# Shaping a nanobody against a copper-binding protein

The target is a copper-binding protein from Pseudomonadota: MKTHFAIAAVATLALSGLAYAKGDLTLKPTELEELTVGLGDSGFGVSQQKYELETGKSYTLTIKSTGKKECAWQSPGLFQNIFLRKVEAGGMEIKAVHLTELEFEEEGEAEMFFVPIKPGNYAWYCKGMEERGMKGEFIVK

The starting design is a 115-residue nanobody: QVQLQESGGGLVQAGGSLRLSCAVSGIISNIKGVYWYRQAPGKQRELVAIIFKSGSAFYADSAKGRFTISRDNTKNTVYLQMDNLKPEDTAVYYCNAFYNHQNYWGQGTQVTVSS

Co-folded model of the target and the binder:
Amino acid sequence: MKTHFAIAAVATLALSGLAYAKGDLTLKPTELEELTVGLGDSGFGVSQQKYELETGKSYTLTIKSTGKKECAWQSPGLFQNIFLRKVEAGGMEIKAVHLTELEFEEEGEAEMFFVPIKPGNYAWYCKGMEERGMKGEFIVK
Amino acid sequence: QVQLQESGGGLVQAGGSLRLSCAVSGIISNIKGVYWYRQAPGKQRELVAIIFKSGSAFYADSAKGRFTISRDNTKNTVYLQMDNLKPEDTAVYYCNAFYNHQNYWGQGTQVTVSS
Repeated sequence: MKTHFAIAAVATLALSGLAYAKGDLTLKPTELEELTVGLGDSGFGVSQQKYELETGKSYTLTIKSTGKKECAWQSPGLFQNIFLRKVEAGGMEIKAVHLTELEFEEEGEAEMFFVPIKPGNYAWYCKGMEERGMKGEFIVK
Repeated sequence: QVQLQESGGGLVQAGGSLRLSCAVSGIISNIKGVYWYRQAPGKQRELVAIIFKSGSAFYADSAKGRFTISRDNTKNTVYLQMDNLKPEDTAVYYCNAFYNHQNYWGQGTQVTVSS
């Protein structure tokens, strides 16, 4: 009488502790101090040079230009390392996959809504005006 | 939704002082920055001073050392203290704020500095 019953089905139920998602990280943004460019008699002044940010926190930044100098506002490192929720300008909500530039040819303003996703030090500048002092940085930790 | 009202303008002799007020309807603590501009007849509007939400300030070169901007969140008011006034300070003074996608302007207050 041959009895071949060796079925050891060890069902390892991975009781993963239920990992709760943090939800929508874009909610309740922290309002950063407004960045004004084009200040001073020369128009190369800026109101703020450094922002200290945290990954996973939601922020809004308003960038306002006096129009005294044209400002092609760029921050390629920041733009590549955030989730961009939207830009608000001129009564519009602009939803884009990626941002490369906010160009202020005259007096105007734009508000960015974003979440940093990678630590780093990311420069911002008015393109071509860096040596004039129209620049700064985001310090993301 | 946001309304701005300037007051405190008037006629003053050179070397005198005035304090302008910008009363803000609603909660001023939600406003990122309040700007003072001025416009003399036949000239373009020019920036005079900014006060940011943090309380830090910026001054145009023509105002630096003579003007002081401040805010009182309990009174929803921004002040521009103008000392050692000169005839070239004669202008209509406007306050401005950016909130909820829009710029808001007051109606202006006249400042006249006689020699």

Numbering runs sequentially along each chain, with no antibody scheme. All structures and binding effects here come from computation, not measurement.

The nanobody sits on a glutamate-rich surface of strands and loops. In CDR1, its K32 forms a salt bridge with target E111, and its Y35 hydrogen-bonds to target E34 and T36. CDR2 lies against target E31, E33, E34, L39 and S47, while CDR3 meets target T62, K64, E88 and E109. From the framework, R45 pairs with target E107.

## H101A

Does H101A enhance binding to the target? Yes, predicted binding improves on the starting design.

The CDR3 histidine rests against target E88 and hydrogen-bonds to it. Alanine gives up that bond but still touches E88, and adds contact and a backbone-to-backbone hydrogen bond with target G91. The smaller side chain probably lets the loop settle closer. This candidate becomes the running best.

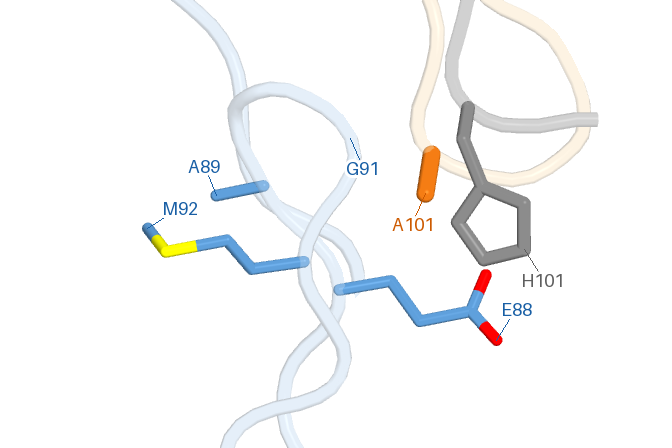
H101A near target E88 and G91, with the old side chain gray, the new one orange and target residues blue. In every panel, a dashed line is a polar contact in that particular model; some don't hold up in repeat predictions, and the text doesn't count them.

## S54H

Where does S54H stand relative to the running best? Far behind it in predicted binding.

In CDR2, serine hydrogen-bonds to target E33 through both side chain and backbone. Histidine only leans on E33, bonding instead to the backbone of target E31. Farther off, binder R45 loses its salt bridge, suggesting that the bulky ring shifts the whole nanobody.

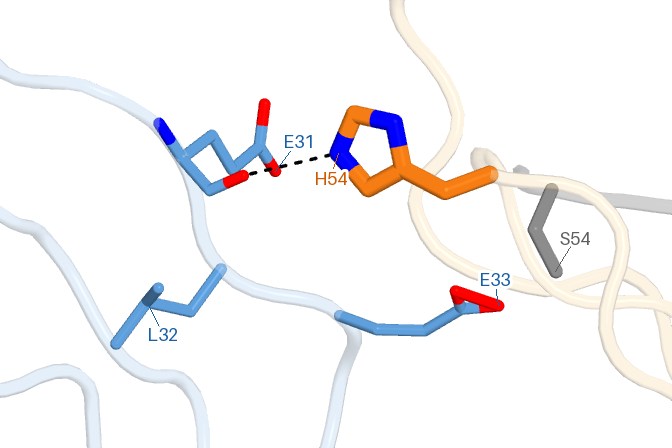
S54H beside target E31, L32 and E33.

## F98M

Is F98M a stronger or weaker binder than the running best? Weaker, according to the prediction.

Methionine covers target T62 and E109, as the CDR3 phenylalanine does, but binder A101 loses its backbone bond to target G91. A rigid ring may brace the loop better than a flexible chain.

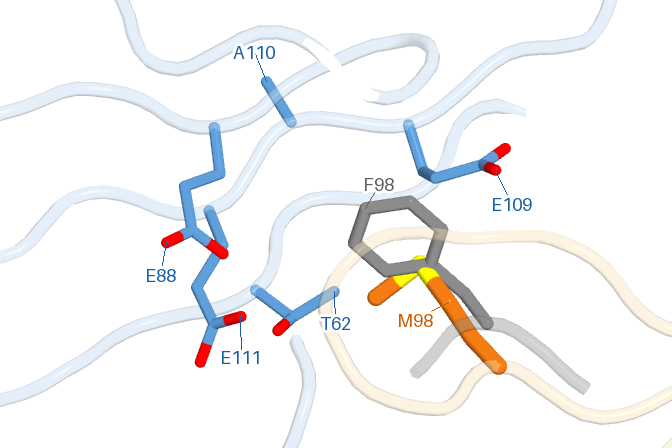
F98M with target T62, E109 and E111.

## F58R

Is binding enhanced by F58R? No, it is predicted to diminish.

This CDR2 phenylalanine lies against target L39. Arginine leaves the leucine to hydrogen-bond with target Q48 and the backbone of S47, while binder S54 loses its backbone bond to target E33. The new polar contacts apparently cannot repay the lost hydrophobic one.

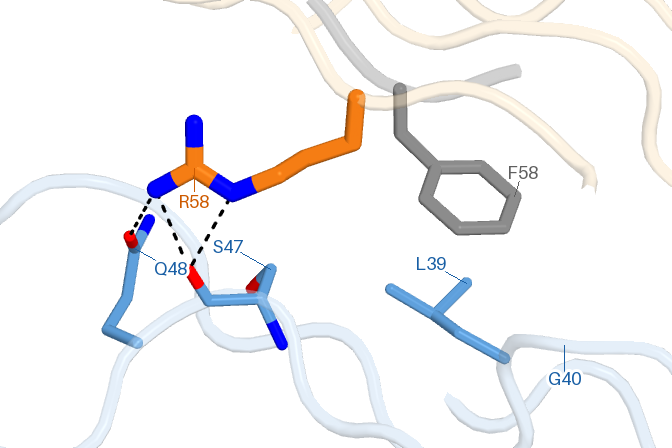
F58R near target L39, S47 and Q48.

## Y35H

How does Y35H compare with the running best? It falls behind in modelled binding.

Histidine keeps the CDR1 tyrosine's hydrogen bond to target E34 and its contact with K64, but loses the bond to target T36 and the packing against E34. The shorter ring seems to do only part of the job.

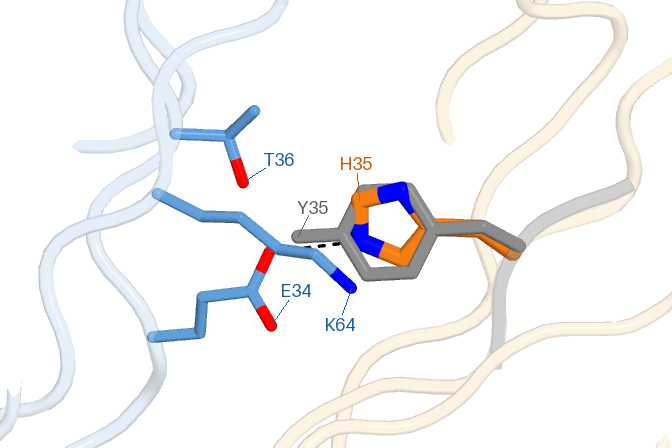
Y35H facing target E34, T36 and K64.

## S54D

Does S54D bind more strongly or more weakly than the running best? Much more weakly, by prediction.

No reliable bound arrangement emerges, so the new contacts are unknown. Aspartate replaces a hydrogen-bond donor with a negative charge beside target E33, making repulsion a likely cause.

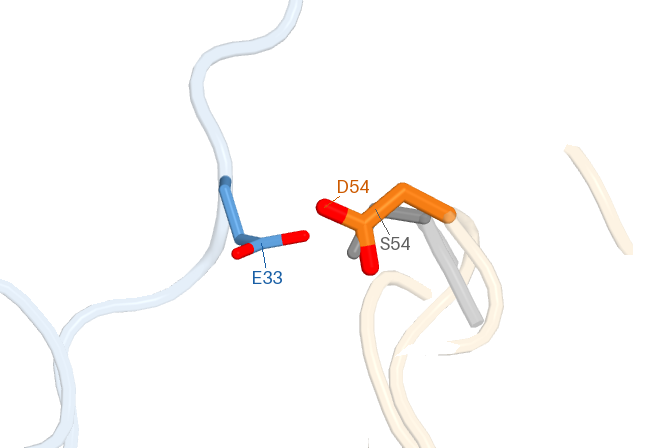
S54D beside target E33, with the variant laid onto the earlier design's pose.

## Y35I

Does Y35I improve binding? No, computed binding drops sharply.

The candidate finds no convincing placement on the target. Isoleucine's branched hydrocarbon cannot supply tyrosine's hydrogen bonds to target E34 and T36, which may explain the loss.

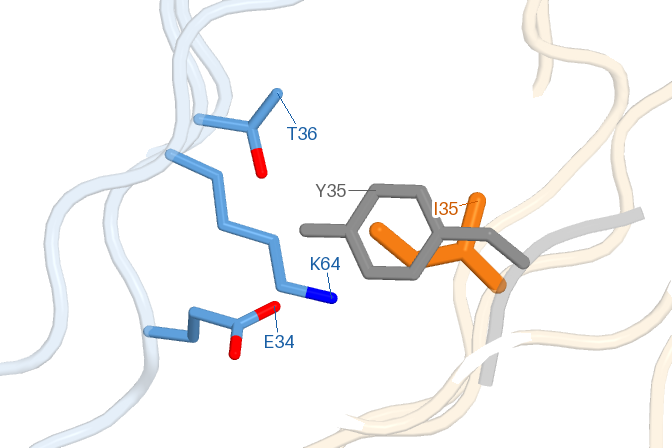
Y35I with target E34, T36 and K64.

## I28T

Where does I28T stand against the running best? Ahead, in predicted binding.

Neither residue at this CDR1 position touches the target consistently. Nearby, binder K32 trades its hydrogen bonds to target T60 and T62 for a salt bridge with E31, and binder K53 gains a bond to the E31 backbone. The effect looks indirect, and the contacts do not establish its cause. The running best is now H101A+I28T.

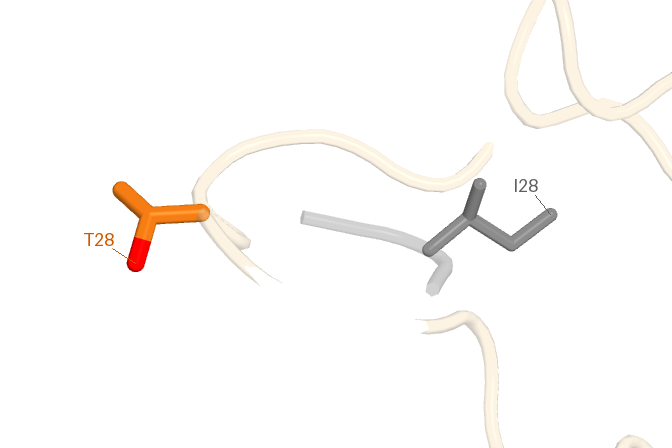
I28T, with the old binder laid onto the new pose and no target residue close enough to draw.

## N103T

Is N103T stronger or weaker than the running best? It is expected to bind more strongly.

Threonine retains the CDR3 asparagine's hydrogen bond to target E109 and also nestles against that residue, while binder Y37 gains packing on target E107. A compact side chain with a hydroxyl and a methyl plausibly serves both bonding and fit. The running best becomes H101A+I28T+N103T.

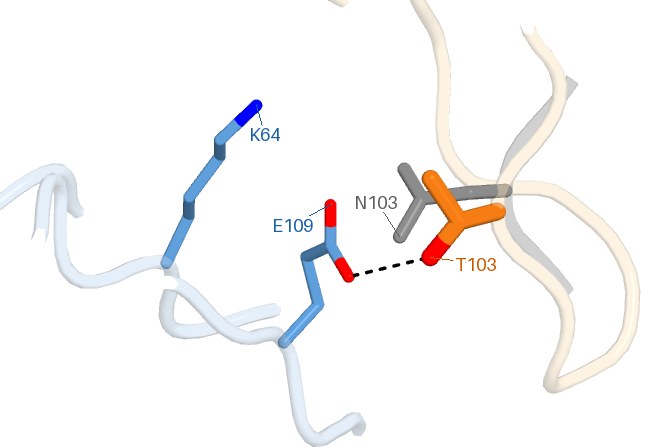
N103T near target K64 and E109.

## Y35S

Is binding enhanced by Y35S? No, the prediction shows a large decline.

Serine hydrogen-bonds to target K64 but no longer bonds to E34 or T36, and binder R45 loses its salt bridge with target E107. A hydroxyl seems of little use without the ring that carries it outward.

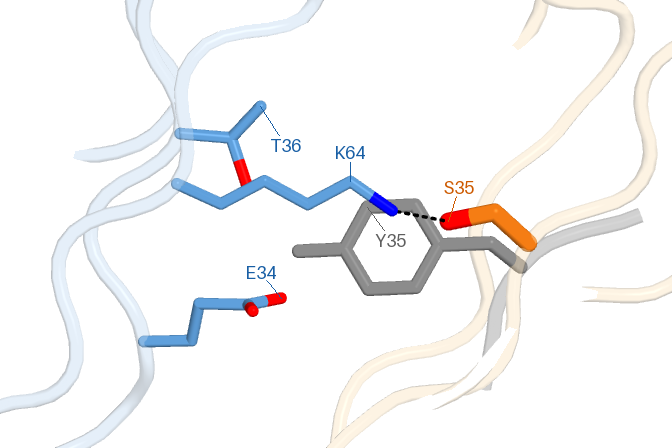
Y35S opposite target E34, T36 and K64.

## F98Y

Where does F98Y fall relative to the running best? Behind it in computed binding.

Tyrosine keeps the contacts with target T62 and E109 and extends to E111. However, binder A101 loses its packing on target G91, as does binder Y37 on target E107. The added hydroxyl may nudge these neighbors out of place.

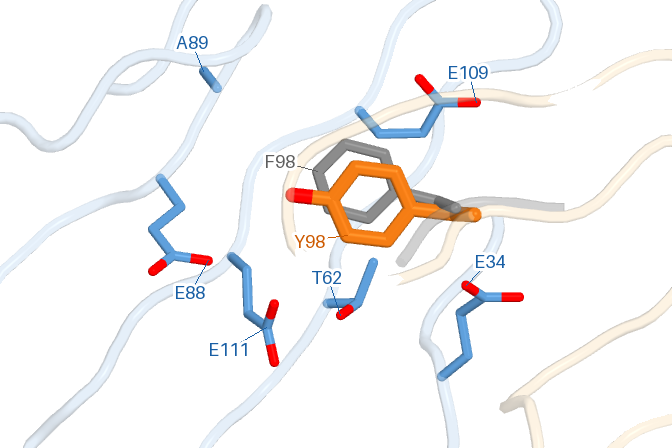
F98Y among target T62, E109 and E111.

## F98W

Is F98W the stronger or the weaker binder? Weaker than the running best, as modelled.

Tryptophan also lies on target T62 and E109. CDR1 gains hydrogen bonds, but binder A101 loses its backbone bond to target G90 and its contact with G91. Every replacement at position 98 disturbs A101, suggesting that phenylalanine's shape helps seat CDR3.

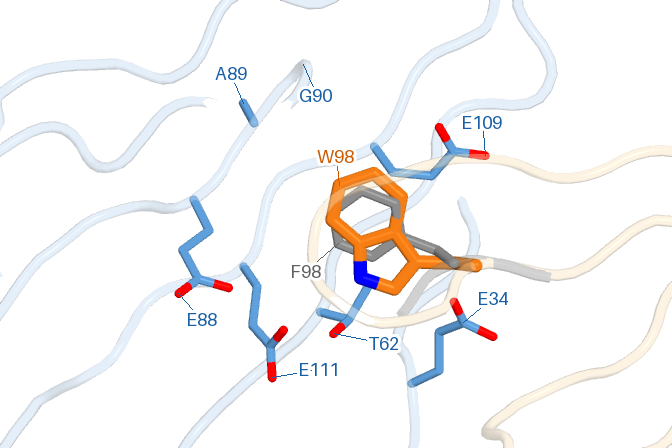
F98W with target T62, G90 and E109.

## Y35F

Does Y35F strengthen binding? No, it is predicted to weaken it greatly.

Phenylalanine rests on target T36 and K64 but lacks the hydroxyl that bonds to E34 and T36. The position appears to need both reach and polarity, which would explain why histidine, still bonded to E34, costs less than the other replacements.

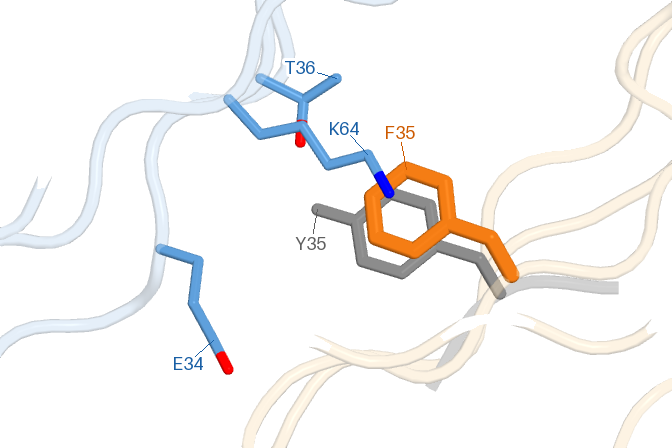
Y35F against target E34, T36 and K64.

## N100D

Where does N100D stand relative to the running best? About level in predicted binding.

The CDR3 asparagine only grazes target E88. Aspartate puts a like charge nearby with no clear penalty, perhaps because water screens this peripheral spot. The change is not kept.

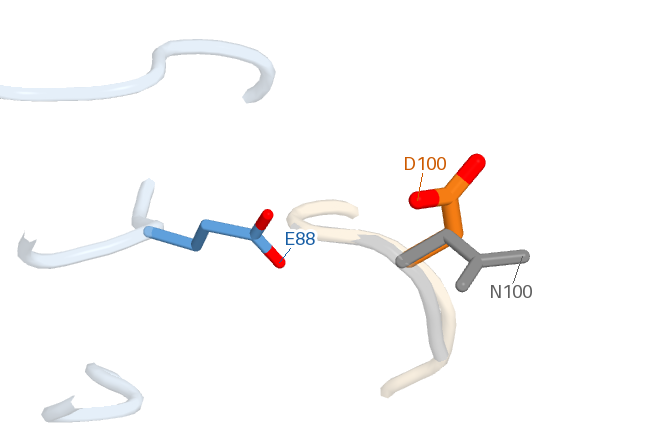
N100D near target E88.

## T103Y

Is T103Y stronger or weaker than the running best? Far weaker, the prediction says.

No trustworthy complex emerges. Threonine fits closely against target E109, and a large ring probably cannot fit where it and asparagine do.

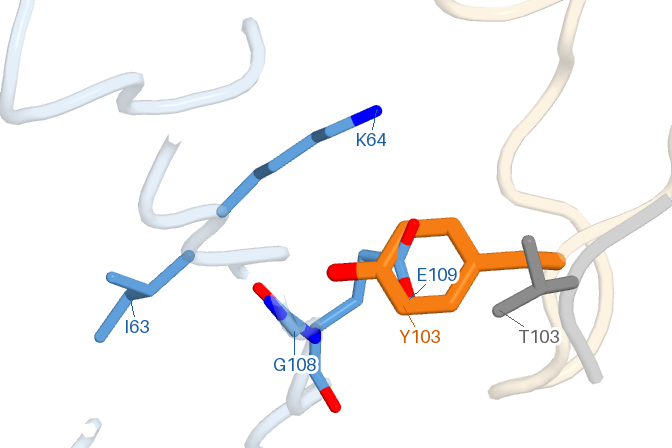
T103Y near target K64 and E109, with the variant laid onto the earlier design's pose.

## N96D

Is binding enhanced by N96D? No, it is expected to diminish.

Aspartate turns this CDR3 residue's hydrogen bond with target K64 into a salt bridge, but also brings negative charge close to target E107 and E109. Their repulsion likely outweighs the attraction.

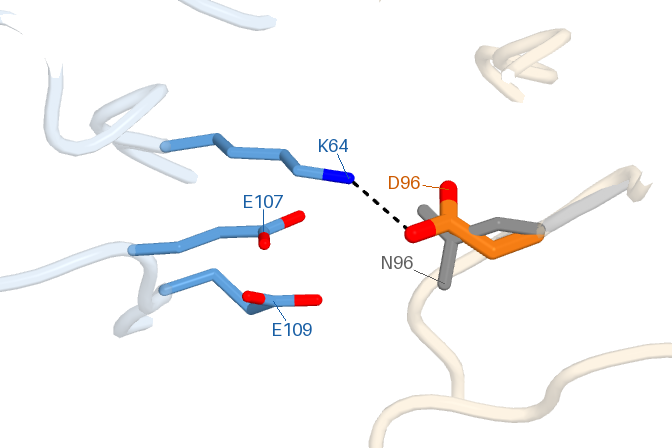
N96D with target K64, E107 and E109.

## The final design

The best design overall carries H101A+I28T+N103T. It has a confidently modelled interface and is predicted to bind far better than the start.

Its sequence is: QVQLQESGGGLVQAGGSLRLSCAVSGITSNIKGVYWYRQAPGKQRELVAIIFKSGSAFYADSAKGRFTISRDNTKNTVYLQMDNLKPEDTAVYYCNAFYNAQTYWGQGTQVTVSS

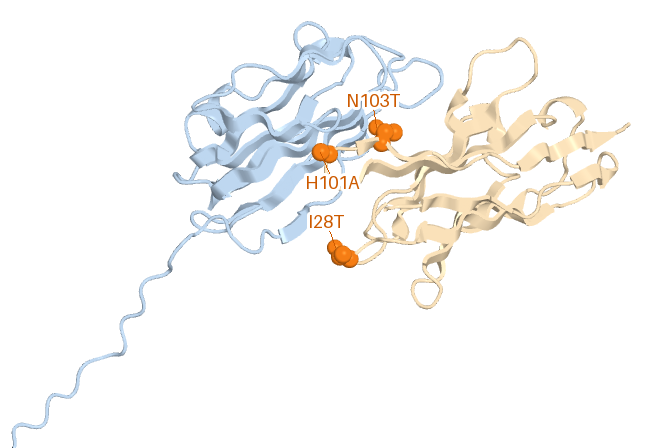
The whole final complex, with the target pale blue, the binder pale orange and side chains that differ from the start as orange spheres.

## What this target wants

The predictions favor neutral hydrogen-bonding side chains fitted closely to this acidic surface: binder Y35 reaching target E34 and T36, small S54 at target E33, compact T103 at target E109, and uncharged N96 at target K64. They favor phenylalanine at binder 58, against target L39, and at 98, over target T62 and E109. Alanine at binder 101 suits a close backbone approach to target G90 and G91, and threonine at 28 seems to help indirectly. Binder K32, K53 and R45 supply salt bridges to target E31 and E107, though no candidate tests them directly.

The predictions argue against bulk at binder 54 or 103, negative charge at 54 or 96, arginine at 58, and replacing Y35 or F98. A new contact seems worthwhile only when the surrounding fit and charges can accommodate it.